Side-chain changes in a nanobody against a C-type lysozyme inhibitor domain

A binder at this site has to grip beta strands and adjoining loops rich in serine, threonine, glutamate and amides. Such groups are comfortable in water, so covering them pays only if the binder fits closely and replaces the hydrogen bonds they give up. The target was a C-type lysozyme inhibitor domain-containing protein from Bacteroidota, and the binder a 117-residue nanobody. Nothing was measured at the bench, and all structures and binding effects here are computed predictions.

Target sequence: MRHTYLFVLLTFVATSISTSCIKEKETQPMSCVLETANAVFTEASIEVTYTLEVSGDYQVASFYYYDETGKVIIENPTGPSSITVALTNQKLLKAGAEGSVKTGAMKVSYTAQTNTNLYTGSDQCVQTTQ

Starting nanobody: QVQLVESGGGLVQAGGSLRLSCAASGITSSILSMAWYRQDPGKQRALVARIYILGLTLYDDSVKGRFTISRDNAKNTVHLQMNSLKPEDTAVYYCNAWDSSTARHYWGQGTQVTVSS

Backbone model:
């Protein structure tokens, strides 16, 4: 306690920075660039569900996924999203997102299951206060 | 060709439960997933829960822990057990099936779920 007092007083010389014992410091946003790994499938067709999950203090600039037409981009989604599409053979399984989190999380993923195969992929960005 | 018939919707008080059922008929041997979607006025249908032929499930975050999807592959039926219902669960609920041989989604006519406070 006494040694901590002297150390705290010396570090308190930078007073423009440290009223830390009373006020919660604002966590700075962490930039997030999310992208699932590229995947392909062997079936003639599959049904894939792409998911954007969010929690806490976040801002999503874009969420994208691939369908039969190619890349589909959703600008500034306001919350979580789930999109289900059918894909034919040779099409790309991929989703991604860009944004930021303060105290929160962003996650993108895809899931498809057939009689014989399971296709999954995900990427996430998480920041806690600490 | 697949035909879907929903049942089990209705009016229930908040905190209550409903069980939705959906039977698929016609050529059902290629149905690899069945699902429940909801639709709010003026919005697109949104996935509530999906179950695949081998038992993998997906849930919307808002219903996890409250709703359970189940499937009887022999009967080609899907159920949605809806517990701890909230007013925001009020919507038209649609049964969905995906047929891999046609690469098409099939839809039921919808069933209204209304949760009063």
């Amino acid at each position: 306690m006494r040694h901590t007092y002297l150390f705290v007083l010396l570090t308190f010389v930078a007073t423009s920075i440290s009223t830390s014992c009373i006020k919660e410091k604002e966590t700075q946003p962490m930039s997030c660039v999310l992208e699932t790994a590229n995947a392909v499938f062997t079936e003639a067709s599959i049904e894939v569900t792409y998911t954007l999950e969010v929690s806490g203090d976040y801002q999503v600039a874009s969420f994208y996924y691939y369908d039969e037409t190619g890349k589909v981009i959703i600008e500034n989604p306001t919350g979580p999203s789930s999109i289900t599409v059918a894909l034919t053979n040779q099409k790309l399984l991929k989703a991604g997102a860009e944004g930021s989190v303060k105290t929160g999380a962003m996650k993108v993923s895809y899931t498809a299951q057939t009689n014989t195969n399971l296709y999954t992929g995900s990427d996430q960005c998480v920041q806690t206060t600490q | 060709q697949v035909q879907l018939v929903e049942s089990g919707g209705g009016l229930v008080q908040a905190g209550g439960s409903l069980r939705l059922s959906c039977a698929a008929s016609g050529i059902t041997s290629s149905i690899l997933s069945m699902a429940w979607y909801r639709q709010d006025p003026g919005k697109q249908r949104a996935l509530v829960a999906r179950i695949y032929i081998l038992g993998l499930t997906l849930y919307d975050d808002s219903v996890k822990g409250r709703f359970t999807i189940s499937r009887d592959n022999a009967k080609n039926t899907v159920h949605l057990q809806m517990n701890s219902l909230k007013p925001e669960d009020t919507a038209v609920y649609y049964c969905n099936a995906w047929d891999s041989s046609t690469a098409r989604h099939y839809w039921g006519q919808g069933t209204q779920v209304t949760v009063s406070s």

Residues are numbered sequentially along each chain, not by an antibody convention. Every variant was built from, and compared with, the working design, meaning the best one up to that point.

1. The first variant carried L56->F in CDR2. The leucine lay against target Q113 and hydrogen-bonded to it through its own backbone. Predicted binding was greatly reduced, and the mutation was dropped. The model could not place the variant reliably, but an aromatic ring may have been too bulky to let the backbone stay close to Q113.

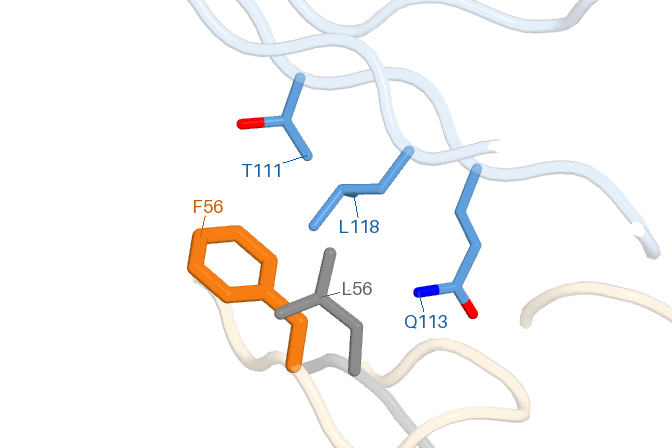
L56->F beside target T111, Q113 and L118, with the old side chain in gray, the new one in orange and target residues in blue. In every panel, a dashed line is a polar contact in that particular model; the discussion ignores those that don't recur across predictions.

2. S100->N altered a CDR3 serine whose backbone hydrogen-bonded to target S45. This was a poorer predicted binder and was not kept. Its placement was uncertain. Asparagine offers the same backbone groups, so any explanation probably lies in the side chain's fit or its effect on the loop.

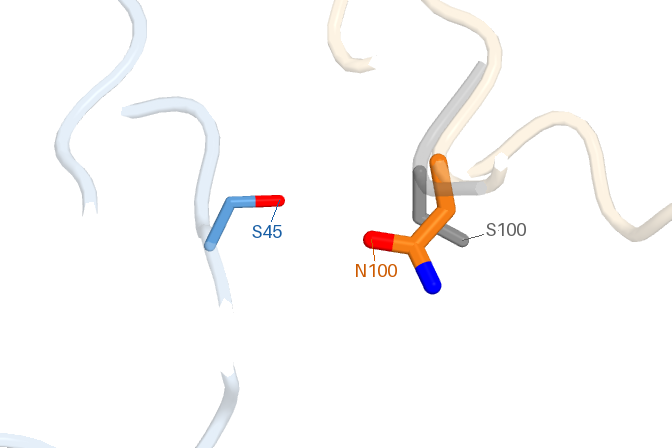
S100->N, shown with target S45.

3. L58->I swapped isomers at a CDR2 position resting on target T49 and T111. Predicted affinity was lower, and leucine stayed. No dependable pose emerged. With size and hydrophobicity essentially the same, the likely difficulty was shape, since isoleucine branches closer to the backbone.

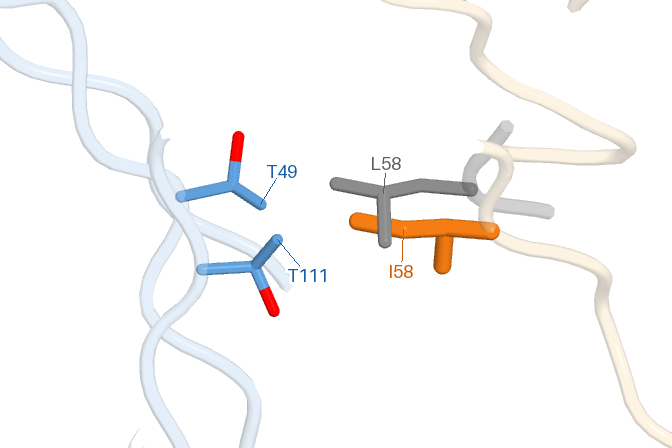
L58->I, shown with target T49 and T111.

4. S100->G removed the side chain from the serine whose backbone bonded to target S45. Predicted binding was sharply reduced, so the starting sequence remained the working design. The arrangement of the complex was uncertain; glycine may have loosened the stretch of CDR3 that presented this backbone.

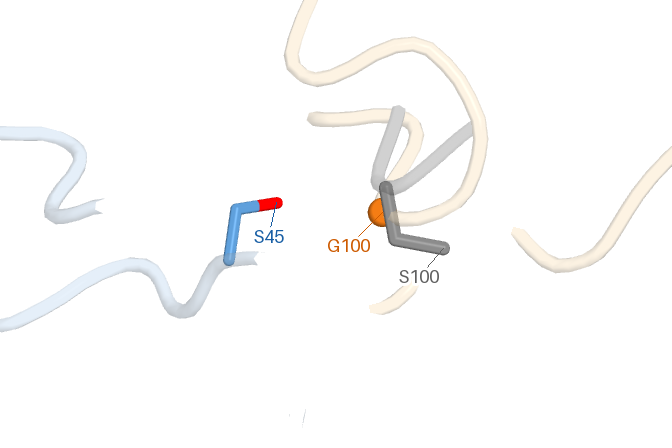
S100->G next to target S45.

5. R50->S replaced a CDR2 arginine that leaned on target E47 and formed a salt bridge with it. The variant was a much poorer predicted binder and was discarded. It could not be docked with confidence. Serine has neither the charge nor the reach of arginine, which plausibly left the glutamate short of a partner.

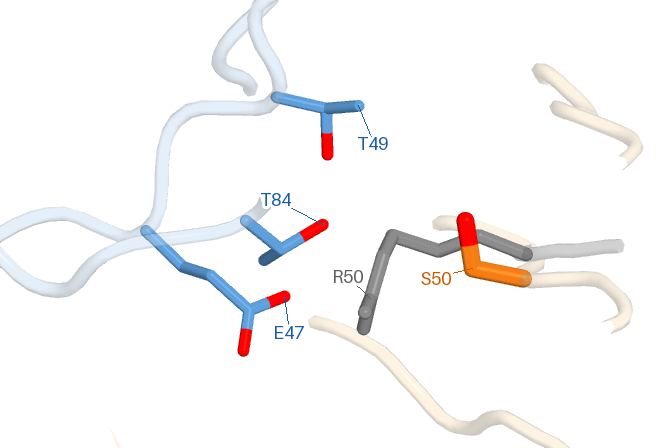
R50->S, with target E47, T49 and T84.

6. L54->M changed a CDR2 leucine in contact with target Q113 and N115. Predicted binding was essentially unchanged, and the working design kept its leucine. Methionine still touched Q113 but no longer N115, suggesting that this position tolerated some variation in hydrophobic shape.

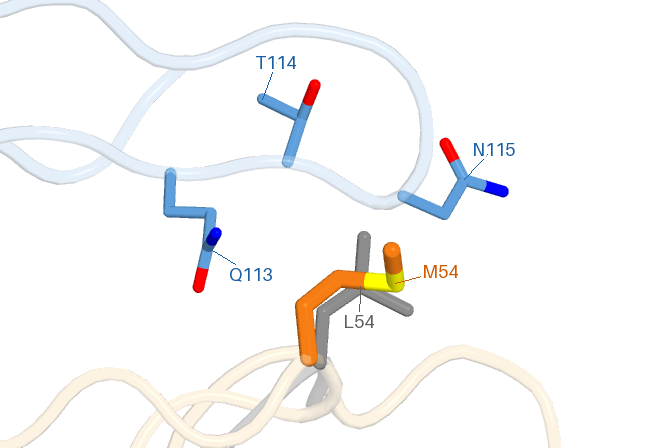
L54->M, with target Q113, T114 and N115.

7. L32->Q/H105->R changed two loops at once. In CDR1, L32 had rested on target T114; in CDR3, H105 had touched and hydrogen-bonded to target E47. Predicted binding was greatly improved, and the double mutant became the working design. Q32 hydrogen-bonded to both the side chain and the backbone of target N115, while R105 formed a salt bridge with E47. Both made chemical sense, an amide meeting an amide and a dependable positive charge meeting a carboxylate. Neither mutation was tried alone, so the gain belongs to the pair.

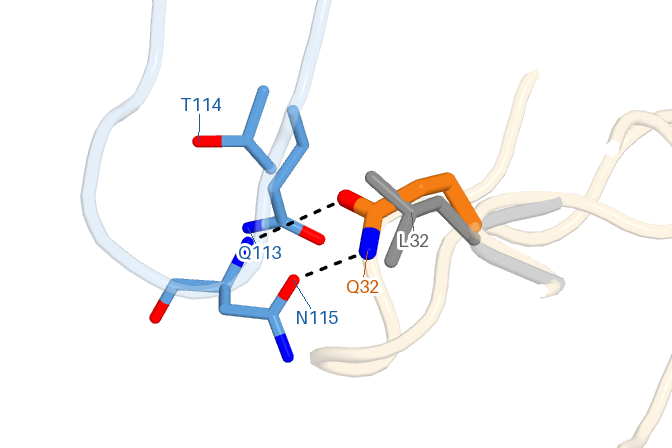
The L32->Q mutation of the pair, with target Q113, T114 and N115.

8. Y52->V replaced a CDR2 tyrosine that hydrogen-bonded to the backbone of target T111 and lay against A112 and Q113. Predicted affinity was much lower, and the mutation was rejected. The model found no convincing pose. Valine is hydrophobic, but it probably could neither cover the same surface nor reach the strand with a polar group.

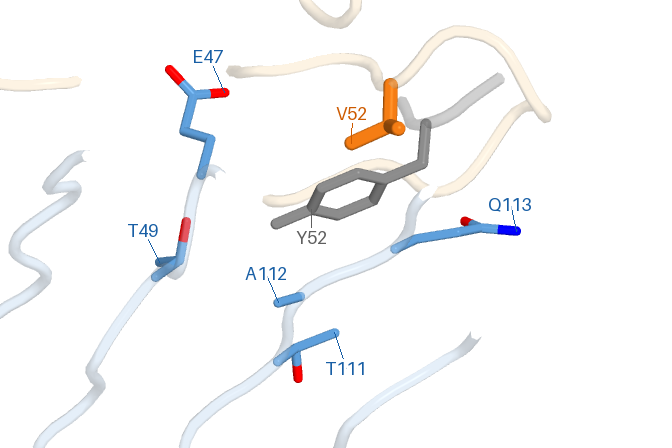
Y52->V among target E47, T49, T111, A112 and Q113.

9. I53->H put an imidazole in place of the CDR2 isoleucine touching target N115. The result was a far poorer predicted binder, so isoleucine was retained. H53 still contacted N115, but binder Q32 lost its hydrogen bonds to that residue and lay against target T114 instead. The ring may have disturbed the neighboring glutamine, illustrating how a mutation can keep its own contact while costing another.

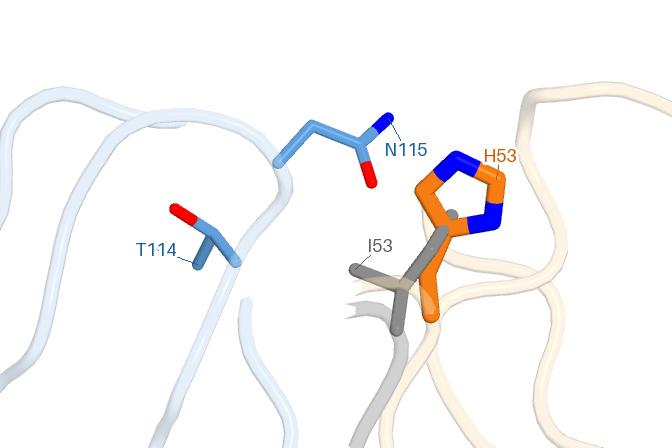
I53->H beside target T114 and N115.

10. Y52->S revisited the tyrosine that spanned target T111, A112 and Q113. Predicted binding was strongly reduced, and the working design stood. Again the pose was unreliable. A hydroxyl on a short side chain did no more to replace tyrosine than valine had, so the ring's size and reach probably mattered.

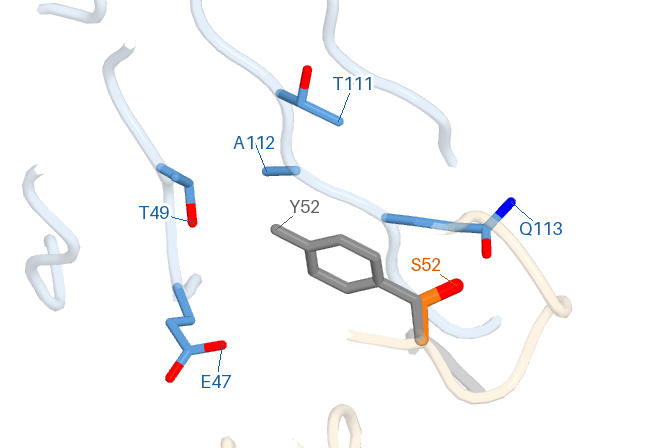
Y52->S laid onto the working design's pose, with target E47, T49, T111, A112 and Q113.

11. L56->V shortened the leucine that touched target Q113 and bonded to it through the backbone. Predicted affinity was higher, and this variant became the working design. Valine preserved both interactions. Binder Y52 gained a contact with target T111, although binder Q32 lost its bond to the N115 backbone. Taken with the phenylalanine result, this suggested that a compact side chain suited the position; valine's preference for extended backbone may also have helped.

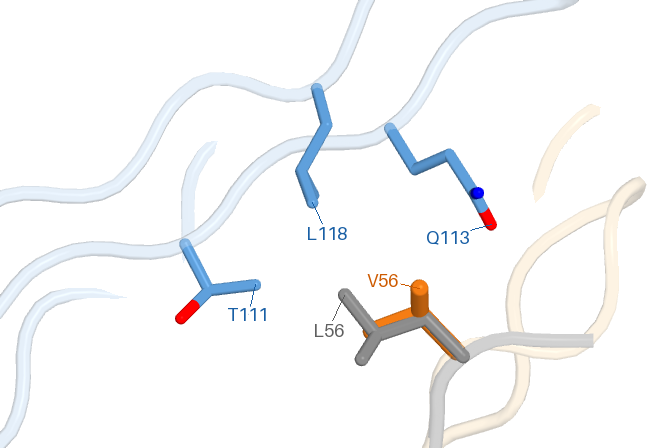
L56->V, with target T111, Q113 and L118.

12. R50->G stripped away the arginine, which at this stage formed its salt bridge with target E47 and touched target T84. Predicted binding was greatly reduced, and the mutation was not adopted. The complex had no well-defined pose. Binder R105 was now present but evidently could not compensate, though losing R50's bulk may have mattered as well as losing its charge.

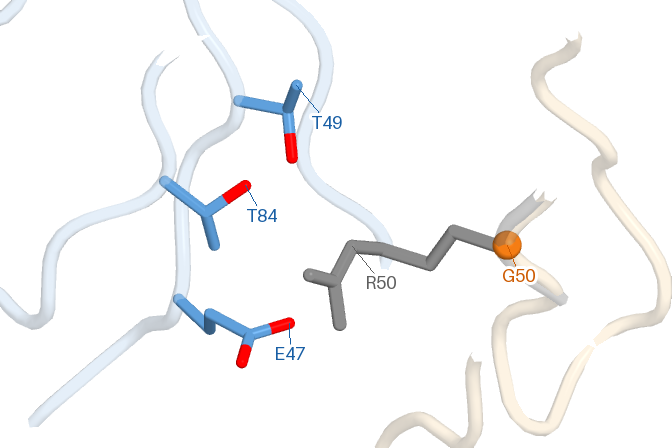
R50->G laid onto the working design's pose, with target E47, T49 and T84.

13. S100->Y introduced a large aromatic residue where the binder's backbone met target S45. This was a much poorer predicted binder, and serine stayed. Y100 kept the backbone hydrogen bond, so the contacts did not explain the loss. With glycine, asparagine and tyrosine all less favorable, serine may have offered the right mix of small size and loop restraint.

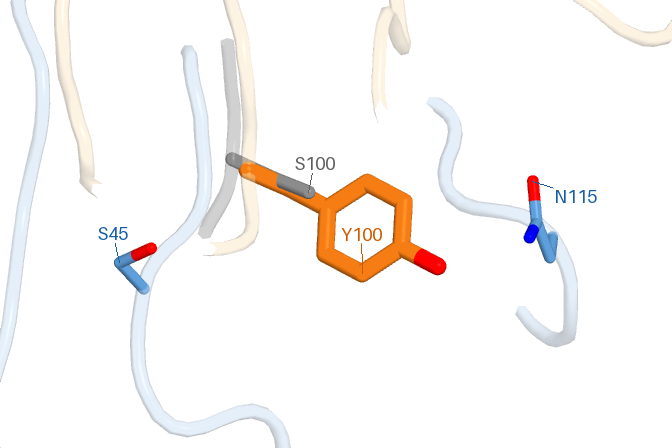
S100->Y, with target S45 and N115.

14. L58->P replaced the leucine lying on target T49 and T111. Predicted binding was improved, and proline joined the working design. P58 touched only T49, but its neighbors in the binder shifted: R50 regained close contact with target E47, and Y52 gave up its packing against T111 while coming to rest on E47 and hydrogen-bonding to its backbone. Unlike the equally bulky isoleucine tried earlier in place of leucine, the smaller, rigid proline may have let CDR2 settle closer to that strand.

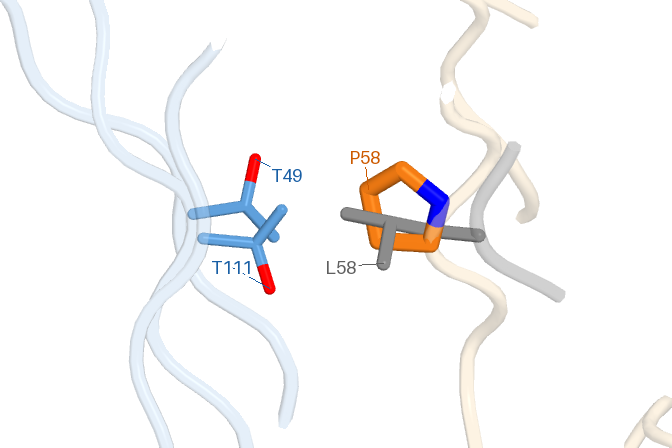
L58->P against target T49 and T111.

15. R105->K kept the positive charge on the CDR3 residue that formed a salt bridge with target E47. Predicted affinity was lower, and arginine was retained. Lysine made no such bridge and only grazed target T84. Charge alone was apparently insufficient; arginine's longer reach and flat guanidinium group were probably better matched to the carboxylate.

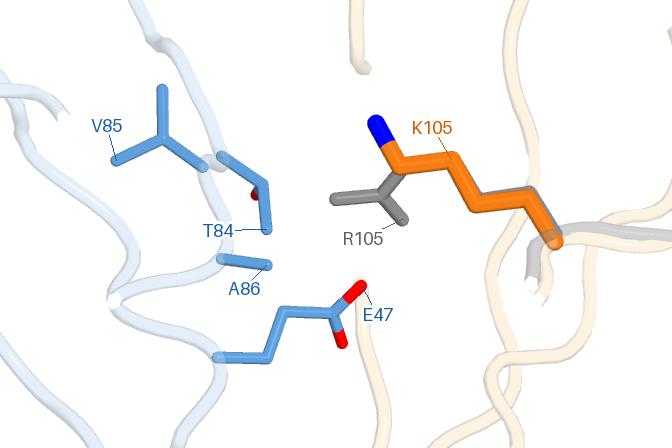
R105->K, with target E47, T84, V85 and A86.

The best design overall was the one from variant 14, carrying L32->Q/L56->V/L58->P/H105->R. It was a far better predicted binder than the starting nanobody, and its interface was modelled with confidence.

Final nanobody: QVQLVESGGGLVQAGGSLRLSCAASGITSSIQSMAWYRQDPGKQRALVARIYILGVTPYDDSVKGRFTISRDNAKNTVHLQMNSLKPEDTAVYYCNAWDSSTARRYWGQGTQVTVSS

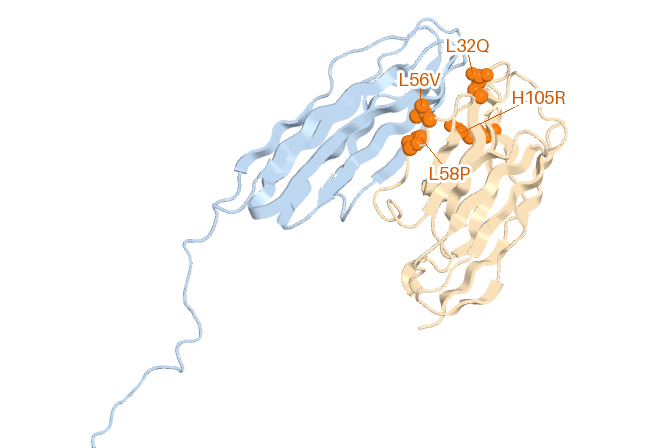
The whole final complex, with the target in pale blue, the binder in pale orange and side chains that differ from the start as orange spheres.

The predictions favor a binder organized around target E47. In the final model, binder R50 and R105 formed salt bridges with it, S33 hydrogen-bonded to it, and Y52 and W98 lay against it. Arginine is preferred at both charged positions, over small residues at 50 and lysine at 105. Position 52 calls for tyrosine, which also linked target T49 and the T111 to Q113 stretch.

Around target Q113 and N115, the predictions favor backbone hydrogen bonds from binder residues 54 to 56, supported by aliphatic side chains: isoleucine at 53, leucine or methionine at 54, and compact valine at 56. Glutamine at 32 suits N115, though its benefit was seen only together with R105. Proline is favored at 58, over target T49, and serine at 100, beside target S45. Framework contacts, including binder D60 with target S82 and binder K64 with target E53, went untested, as did the like-charge approach of binder D61 to E53. The changes to avoid, on these predictions, are shrinking residues 50 or 52, putting histidine at 53, phenylalanine at 56 or isoleucine at 58, and exchanging S100 for glycine or a larger residue.